Redesigning a minibinder against a DUF2283 domain-containing protein

The most distinctive residue of this site is an arginine in an exposed loop of the target, a positive charge with a proline two positions further on. The target is a DUF2283 domain-containing protein from Anaerobutyricum hallii, and the sequence used may be one domain of it. The binder is a minibinder of 86 residues. Every structure and every outcome described here was computed by a structure prediction model, and none has been tested in the laboratory.

Target sequence: MIQVKNYSYYYDKKYDDLLITFNARIPTYSDEVHNNIYLIYSEEDDSVIGTQIMYFKKRSLETLKKYLPRFLFDTVEELKLEVE
Starting binder sequence: MTVEELIEEARRRYRVVEVESLAKKRPVKAKKAVRFLLASGTIIIVFIDRKDPEGRRLMQELLDALEREGVPLLGVAVAREGAPLV

A model of the two together, with the target as the first chain:
């Protein structure tokens, strides 16, 4: 059976901060692509494997779509509905 | 060595910060650090240079101990100059 999934996320309700990662065990580095929006890169191959978004609920989907790769935006859009 | 013993070893050699909350404060900018985020929400930052062989060994031993003890990990971030540690 082949299933492609598999992100992990952590949402801190107290601070409205969302973390998404597709591989928790690979060393990573980050880049702030927009104010308080970070892309998380694999140190192994420089691919984007996650994001951290501060003030998550306060951000519009339009802003998130502009700064996130499509696969991350799709995940974030789904989570915006769930973490309320 | 256990996770606890490795953290104590890290504290004897390096600066270690342990906090609870993903983004309690603005992300730290550091030249030489590794940040472990546990599924509990606990963040452990060890100020080591992973280019240093002893620092790399300690980082790997901590990762191995976390896995061996079944401590769920959400991410391991390494410092890169000019980038926030998140």
């Amino acid at each position: 059976m082949i299933q492609v999934k598999n992100y992990s996320y952590y949402y801190d309700k107290k601070y409205d901060d969302l973390l998404i990662t597709f591989n928790a065990r690979i060393p990573t580095y980050s880049d702030e692509v927009h104010n308080n929006i970070y892309l998380i890169y694999s140190e192994e191959d420089d691919s984007v494997i996650g994001t951290q978004i501060m003030y998550f609920k306060k951000r519009s989907l339009e802003t998130l779509k502009k700064y996130l790769p499509r696969f991350l935006f799709d995940t974030v859009e789904e989570l915006k509905l769930e973490v309320e | 060595m256990t996770v606890e013993e490795l953290i104590e070893e890290a504290r004897r050699r390096y600066r270690v910060v342990e906090v609870e909350s993903l983004a309690k404060k603005r992300p730290v900018k550091a030249k030489k650090a590794v940040r472990f985020l546990l599924a509990s929400g606990t963040i452990i930052i060890v100020f080591i240079d992973r280019k240093d062989p002893e620092g790399r060994r300690l980082m790997q031993e901590l990762l191995d101990a976390l896995e061996r003890e079944g401590v769920p990990l959400l991410g391991v971030a390494v410092a890169r100059e000019g980038a926030p540690l998140v």

The arginine is the target's Arg25, and the nearby proline is the target's Pro27. In the starting model, the binder's Glu67 formed a salt bridge with Arg25 while its Leu73 lay against the same residue. Further along, the binder's Val76 and Val78 paired backbone to backbone with the target's Thr28. A second charged point was the target's Glu43, held by the binder's Arg50. The target's Tyr10, Tyr29 and Tyr38 supplied aromatic surface. Each design below was compared with the best one so far, called the parent.

1. The first design carried two substitutions, P27M and D64E. The binder's Pro27, in a loop, rested against the target's Tyr38 and Met54. Asp64, on the second helix, had no steady contact with the target. The pair came out behind in the prediction, by a plain margin, and the parent stayed. The model gave no dependable placement for either new side chain. Both changes are chemically mild, one nonpolar residue for another and one acid for another, so the contacts do not explain the loss.

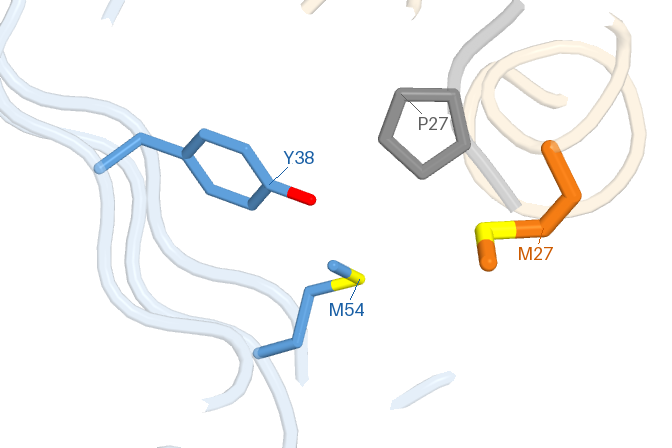
Close-up of P27M, with the old side chain in gray, the new one in orange and the target's Tyr38 and Met54 in blue. Only one of the repeated predictions is pictured each time, with dashes for its possible hydrogen bonds; only those that persist from model to model count as bonds in the text.

2. This design combined K32Y, V78Y and P84R. Lys32, on a strand, had no steady contact. Val78, on the edge strand, touched the target's Pro27 and Glu43 and shared a backbone pairing with Thr28. Pro84, in the C-terminal loop, lay against Tyr38 and made a hydrogen bond to Ser30 through its backbone. The result was a large predicted gain, and this design became the parent. Tyr32 now covered the target's Pro27, and Tyr78 kept the Thr28 pairing while spreading over Thr28, Tyr29 and Glu43. Arg84 kept the backbone bond to Ser30. The binder also shifted: its Pro27 left Tyr38 and Met54, while Leu37 reached Tyr10, Asp64 formed a salt bridge with Arg25, and Leu73 added Ala24 to its contacts. The larger aromatic surface of the two tyrosines probably contributed, though the three changes cannot be separated.

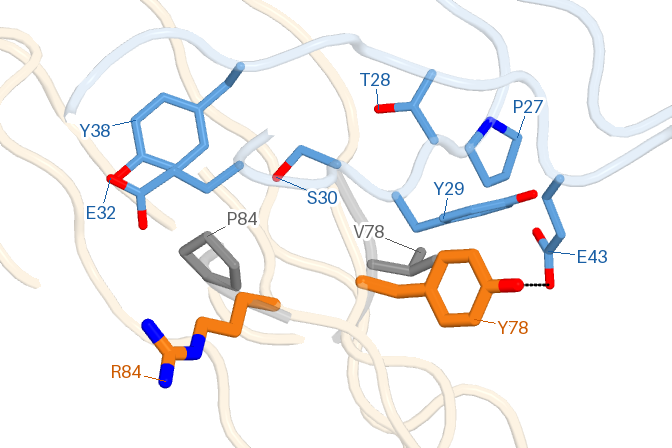
Close-up of V78Y and P84R beside the target's Pro27, Thr28, Tyr29, Ser30, Glu32, Tyr38 and Glu43.

3. Next came R50L, L73I and R84S, all in loops. Arg50 held the target's Glu43 in a salt bridge, Leu73 sat against Ala24 and Arg25, and Arg84 reached Ser30 through its backbone. Together the substitutions are predicted to be strongly harmful, so the parent was kept. No reliable position emerged for the new side chains. One likely reason is that leucine, being uncharged, cannot replace arginine opposite Glu43.

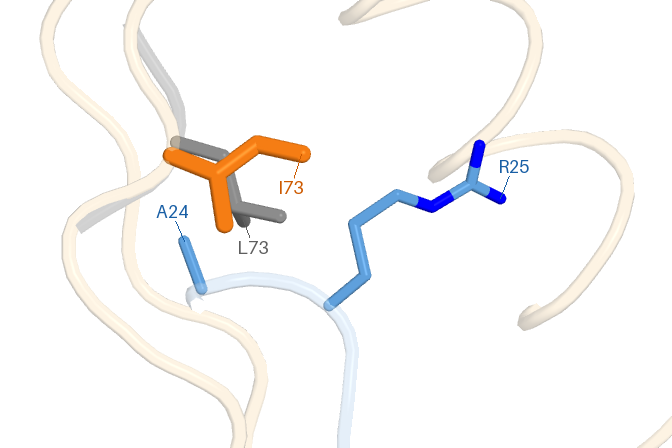
Close-up of L73I beside the target's Ala24 and Arg25.

4. The substitutions here were L22F, Y78F and L85S. Leu22 made only light contact with the target's Asp12, Asp17, Leu19 and Gln52. Tyr78 lay over Thr28, Tyr29 and Glu43 and paired with Thr28 through its backbone, while Leu85 touched nothing steadily. This design fell far behind in the prediction and was not carried forward. The model was unsure where the new residues would sit. Y78F removes only a hydroxyl group, and no contact seen in the parent accounts for so large a loss.

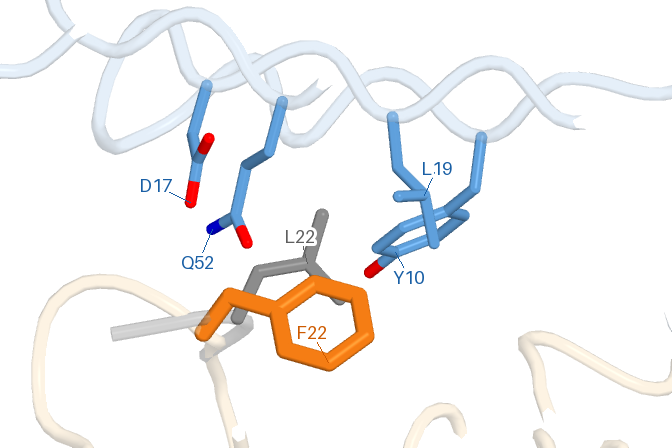
Close-up of L22F beside the target's Tyr10, Asp17, Leu19 and Gln52.

5. A77H, R80I and L85W were then tried together. Ala77 brushed Thr28, and Leu85 again had no steady contact. Arg80 was much busier: it lay against the target's Tyr29, hydrogen-bonded to it, and formed a salt bridge with Asp46. The combination is computed to be very unfavorable, and the parent remained in place. The modelled pose was too uncertain to read new contacts from. Isoleucine's side chain can neither pair with the charge of Asp46 nor hydrogen-bond to Tyr29, which may be part of the reason.

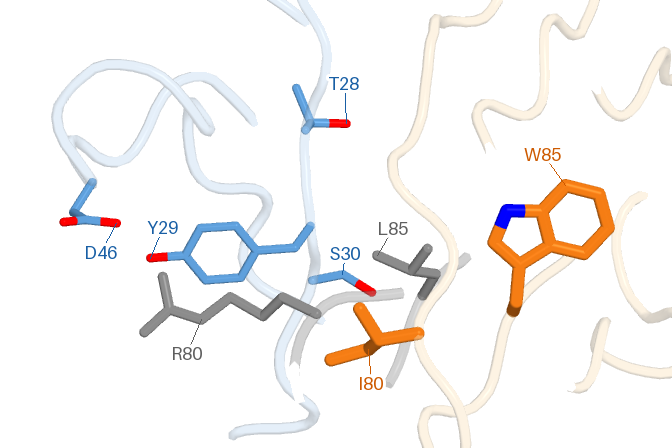
Close-up of R80I and L85W, laid onto the parent's pose, beside the target's Thr28, Tyr29, Ser30 and Asp46.

6. This design held E20W, Y32N and L63W. Glu20 lightly touched the target's Asp12, Lys14 and Tyr15. Tyr32 covered Pro27, and Leu63, on the second helix, made a backbone hydrogen bond to Arg25. A large predicted loss followed, leaving the parent unchanged. None of the three new side chains was placed with confidence. Asparagine is smaller and more polar than tyrosine, so it probably offers Pro27 a poorer cover, but the two tryptophans may matter as much.

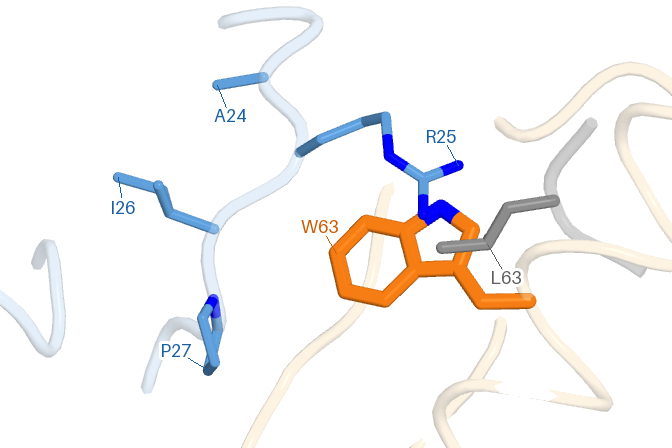
Close-up of L63W beside the target's Ala24, Arg25, Ile26 and Pro27.

7. Two loop substitutions followed, S21D and V28E. Ser21 sat against the target's Tyr15, and Val28 had no steady contact. The pair is predicted to be far worse than the parent, which was retained. Where the new acids would lie is unclear. Aspartate at position 21 could bring a negative charge close to the target's Asp12, and repulsion there is a plausible cause.

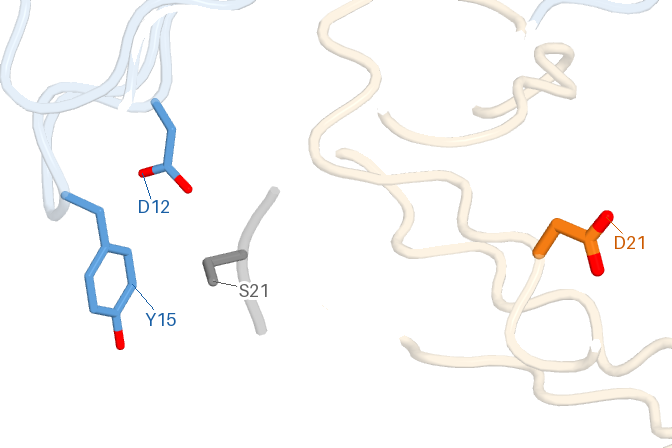
Close-up of S21D, laid onto the parent's pose, beside the target's Asp12 and Tyr15.

8. E20I, A23N and E67L made up this design. Glu20 had its light contacts with Asp12, Lys14 and Tyr15, Ala23 grazed Asp17, and Glu67 formed a salt bridge with Arg25. The prediction put the design well behind, and the parent was kept. The new side chains had no trustworthy positions. Leucine at 67 has no charge to offer Arg25, which may explain some of the loss.

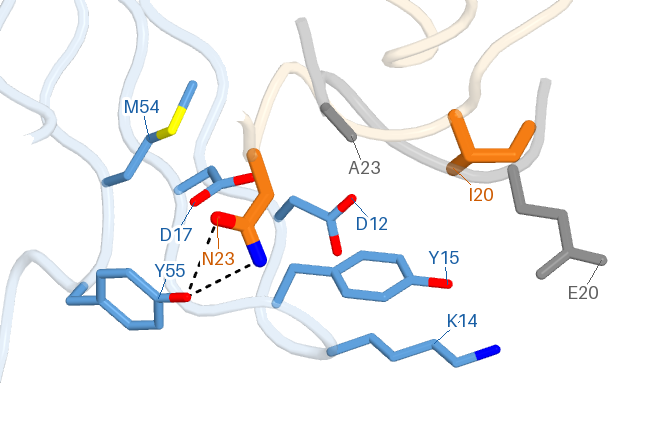
Close-up of A23N and E20I beside the target's Asp12, Lys14, Tyr15, Asp17, Met54 and Tyr55.

9. Here R50V was joined with E67T. In the parent, Arg50 paired with the target's Glu43 and Glu67 with its Arg25, so each residue held a salt bridge. The double substitution is computed to be highly unfavorable and was dropped. The model did not settle on a pose for either replacement. Valine and threonine are both uncharged, so neither salt bridge could form, a likely reason for the result.

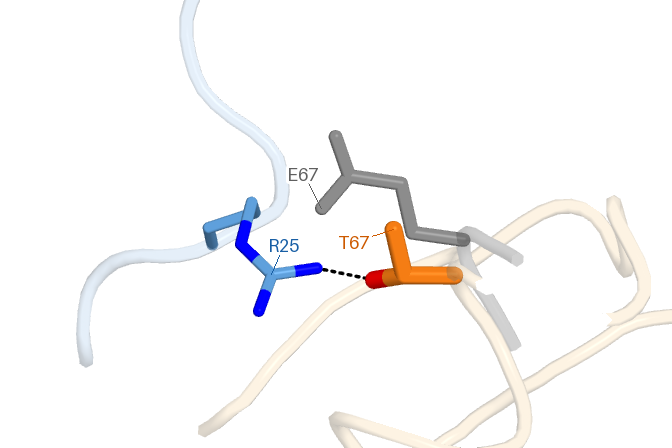
Close-up of E67T beside the target's Arg25.

10. G75Y and R80K were paired in this design. Gly75, on the edge strand, made slight contact with the target's Ala24. Arg80 had its stacking and hydrogen bond with Tyr29 and its salt bridge with Asp46. Once more there was a large predicted loss, and the parent held. This time the new contacts could be read. Tyr75 lay against Leu19, while Lys80 kept both its place beside Tyr29 and the salt bridge with Asp46, but not the hydrogen bond. The modelled contacts do not show whether that missing bond or the bulk added at Gly75 weighed more.

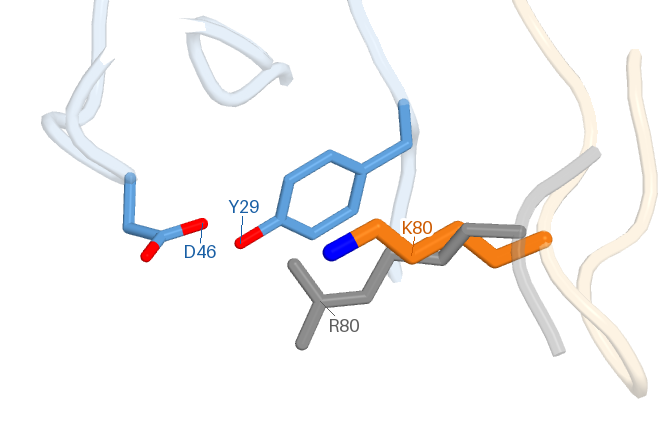
Close-up of R80K beside the target's Tyr29 and Asp46.

11. The substitutions were K24L and L74Y. Lys24, in a loop, had no steady contact, whereas Leu74, on the edge strand, rested on the target's Tyr10. Their combination came out far behind in the prediction, and the parent was left as it was. No firm placement was found for either new residue. Tyrosine is bulkier than leucine and carries a hydroxyl, so it may fit poorly against Tyr10.

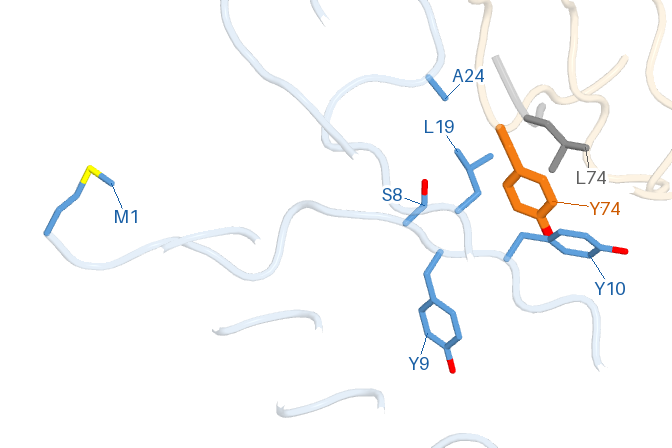
Close-up of L74Y beside the target's Met1, Ser8, Tyr9, Tyr10, Leu19 and Ala24.

12. L37H, R50M and P72A came next. Leu37 lay against the target's Tyr10, Arg50 held Glu43, and Pro72 had no steady contact. This design is predicted to be markedly harmful, so it was set aside. Its interface was not modelled with any certainty. Methionine, like the other uncharged residues tried at position 50, cannot form a salt bridge with Glu43, which probably counted against it.

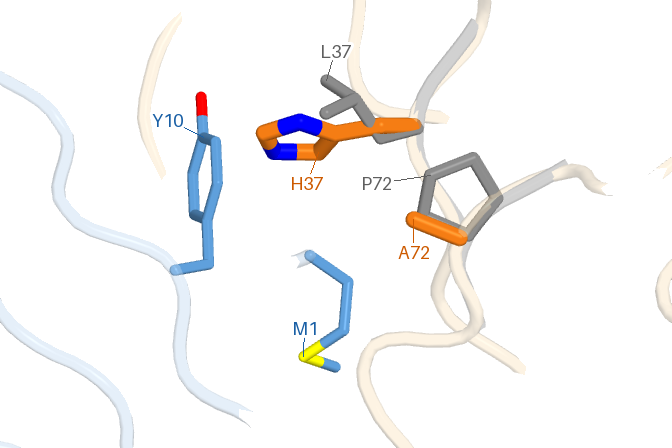
Close-up of L37H and P72A, laid onto the parent's pose, beside the target's Met1 and Tyr10.

13. This design brought together D64R and R80M. Asp64 formed a salt bridge with the target's Arg25, and Arg80 engaged Tyr29 and Asp46. The computed outcome was again much worse than the parent, which stayed. The new side chains could not be located reliably. Arginine at 64 would set a positive charge near the positive Arg25, and that repulsion is one probable cause.

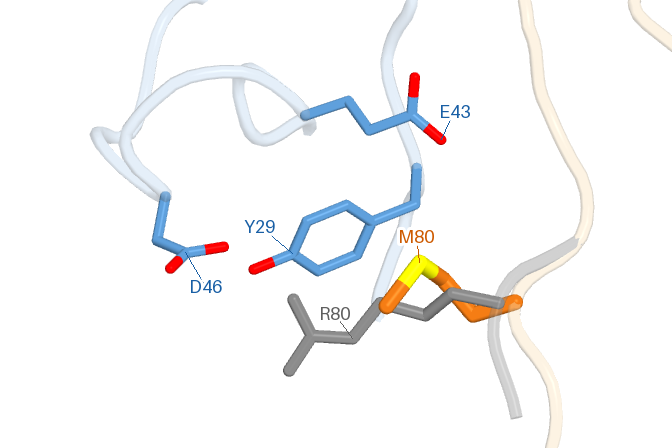
Close-up of R80M beside the target's Tyr29, Glu43 and Asp46.

14. Three substitutions were made, I44V, L73V and G75S. Ile44, on an inner stretch of strand, had no steady contact. Leu73 covered Ala24 and Arg25, and Gly75 just met Ala24. The set carried a large predicted loss and did not replace the parent. The model offered no secure view of the altered contacts. Valine, like the isoleucine tried earlier at position 73, branches next to the backbone, so side-chain shape may matter there as well as greasiness.

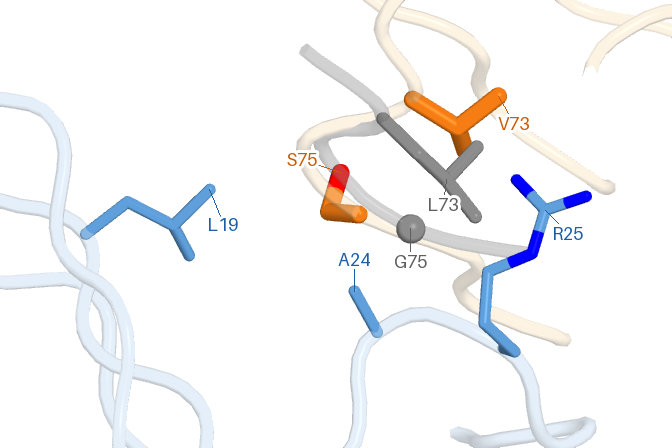
Close-up of L73V and G75S beside the target's Leu19, Ala24 and Arg25.

15. R15E and P72Q were introduced together, both at loop positions without steady target contact. The pair is predicted to be helpful, by a plain margin, and the design became the new parent. Glu15 still touched nothing, but the side chain of Gln72 made a hydrogen bond to the backbone of the target's Tyr9. Leu63 also came to rest against Arg25. Glutamine has a polar side chain able to make such a bond and proline does not, a likely source of some of the gain.

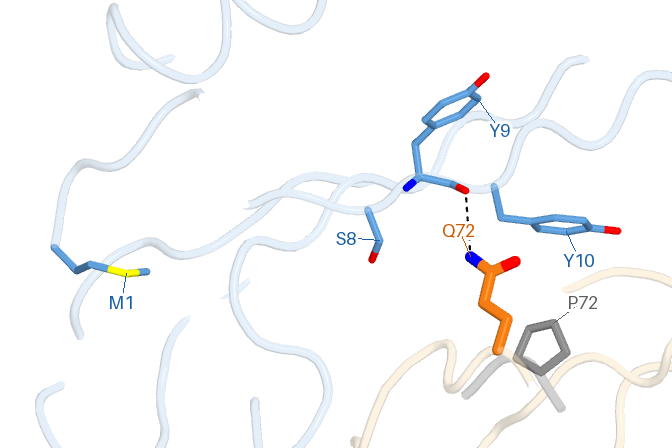
Close-up of P72Q beside the target's Met1, Ser8, Tyr9 and Tyr10.

16. A30G and I44L were both made away from the target, at positions with no steady contact. The design came out plainly ahead in the prediction and took over as parent. Neither Gly30 nor Leu44 touched the target. Elsewhere, Tyr32 reached Glu43, Ala83 met Asp31, and the backbone of Arg84 hydrogen-bonded to Asp31, while Leu22 lost a backbone bond to Gln52. Any benefit would have to be indirect, and the contacts do not show how it arose.

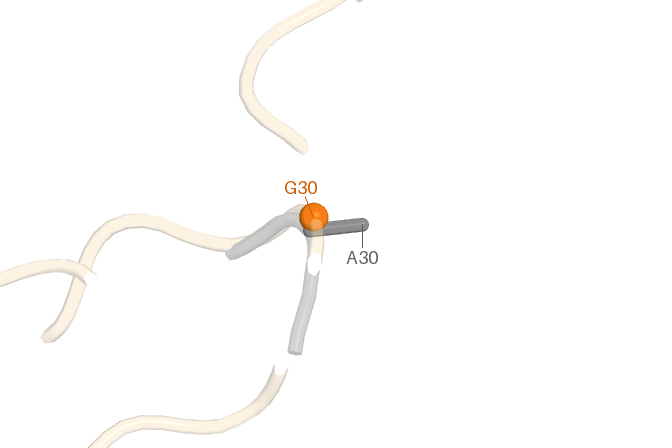
Close-up of A30G, a position with no target residue close enough to be drawn.

17. This design contained L22I, R50T and V76A. Leu22 lay against the target's Leu19, and Arg50 held Glu43. Val76 covered Pro27 and made backbone hydrogen bonds with Ala24 and Thr28. The three together are computed to be unfavorable, by a plain margin, and the parent was kept. Ile22 stayed on Leu19, but Thr50 had no steady contact, and Ala76 kept only the backbone pairing with Thr28. Lys24 gained Tyr15, while Tyr32 lost Glu43, Ala83 lost Asp31, and Arg84 lost a backbone pairing with Glu32. The loss of charge at position 50 is a likely contributor.

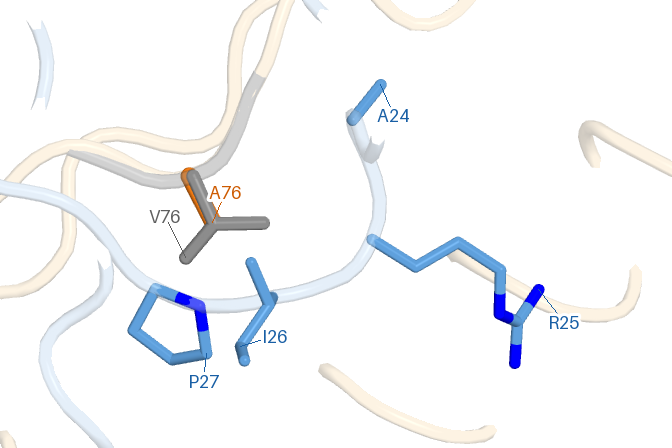
Close-up of V76A beside the target's Ala24, Arg25, Ile26 and Pro27.

The best design overall was therefore the parent from paragraph 16. It differs from the start by R15E, A30G, K32Y, I44L, P72Q, V78Y and P84R, and it is predicted to be far better than the starting binder.

Best binder sequence: MTVEELIEEARRRYEVVEVESLAKKRPVKGKYAVRFLLASGTILIVFIDRKDPEGRRLMQELLDALEREGVQLLGVAYAREGARLV

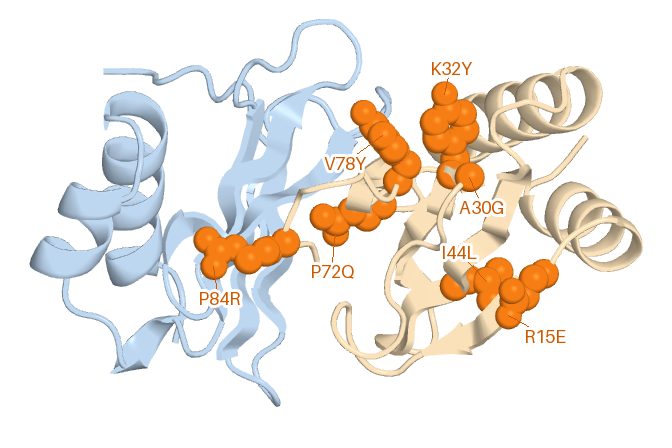
The whole final complex, with the target in pale blue, the binder in pale orange and the side chains that differ from the start as orange spheres.

What this target wants from a binder, so far as the predictions go, is opposite charge at a few fixed points and well-shaped nonpolar or aromatic cover between them. Every design changed at least two residues, so no single substitution was proved decisive, and these lessons are tendencies.

The predictions favor acids facing the target's Arg25. Glu67 and Asp64 both bridge to it in the best model, and designs that put leucine or threonine at 67, or arginine at 64, fell far behind. They also favor arginine at position 50, opposite Glu43: leucine, valine, methionine and threonine each appeared there only in losing designs. Arginine at position 80 serves both Tyr29 and Asp46. Even lysine, which kept the salt bridge, belonged to a design that lost heavily, though it came with a change at Gly75.

Between these charges, tyrosine is favored at 32 and 78, where it covers Pro27 and its neighbors. Leucine is favored at 73, against Ala24 and Arg25, and at 37 and 74, against Tyr10. Valine at 76 adds cover for Pro27 while its backbone pairs with the target. Glutamine at 72 appears useful for reaching the backbone of Tyr9, and Arg84 adds contacts with Glu32 in the best model.

The predictions advise against uncharged residues at the salt-bridge positions, a positive charge facing Arg25, and, more tentatively, extra negative charge near Asp12 or added bulk at Gly75. They also suggest that positions away from the interface deserve attention, since A30G and I44L accompanied a gain without touching the target.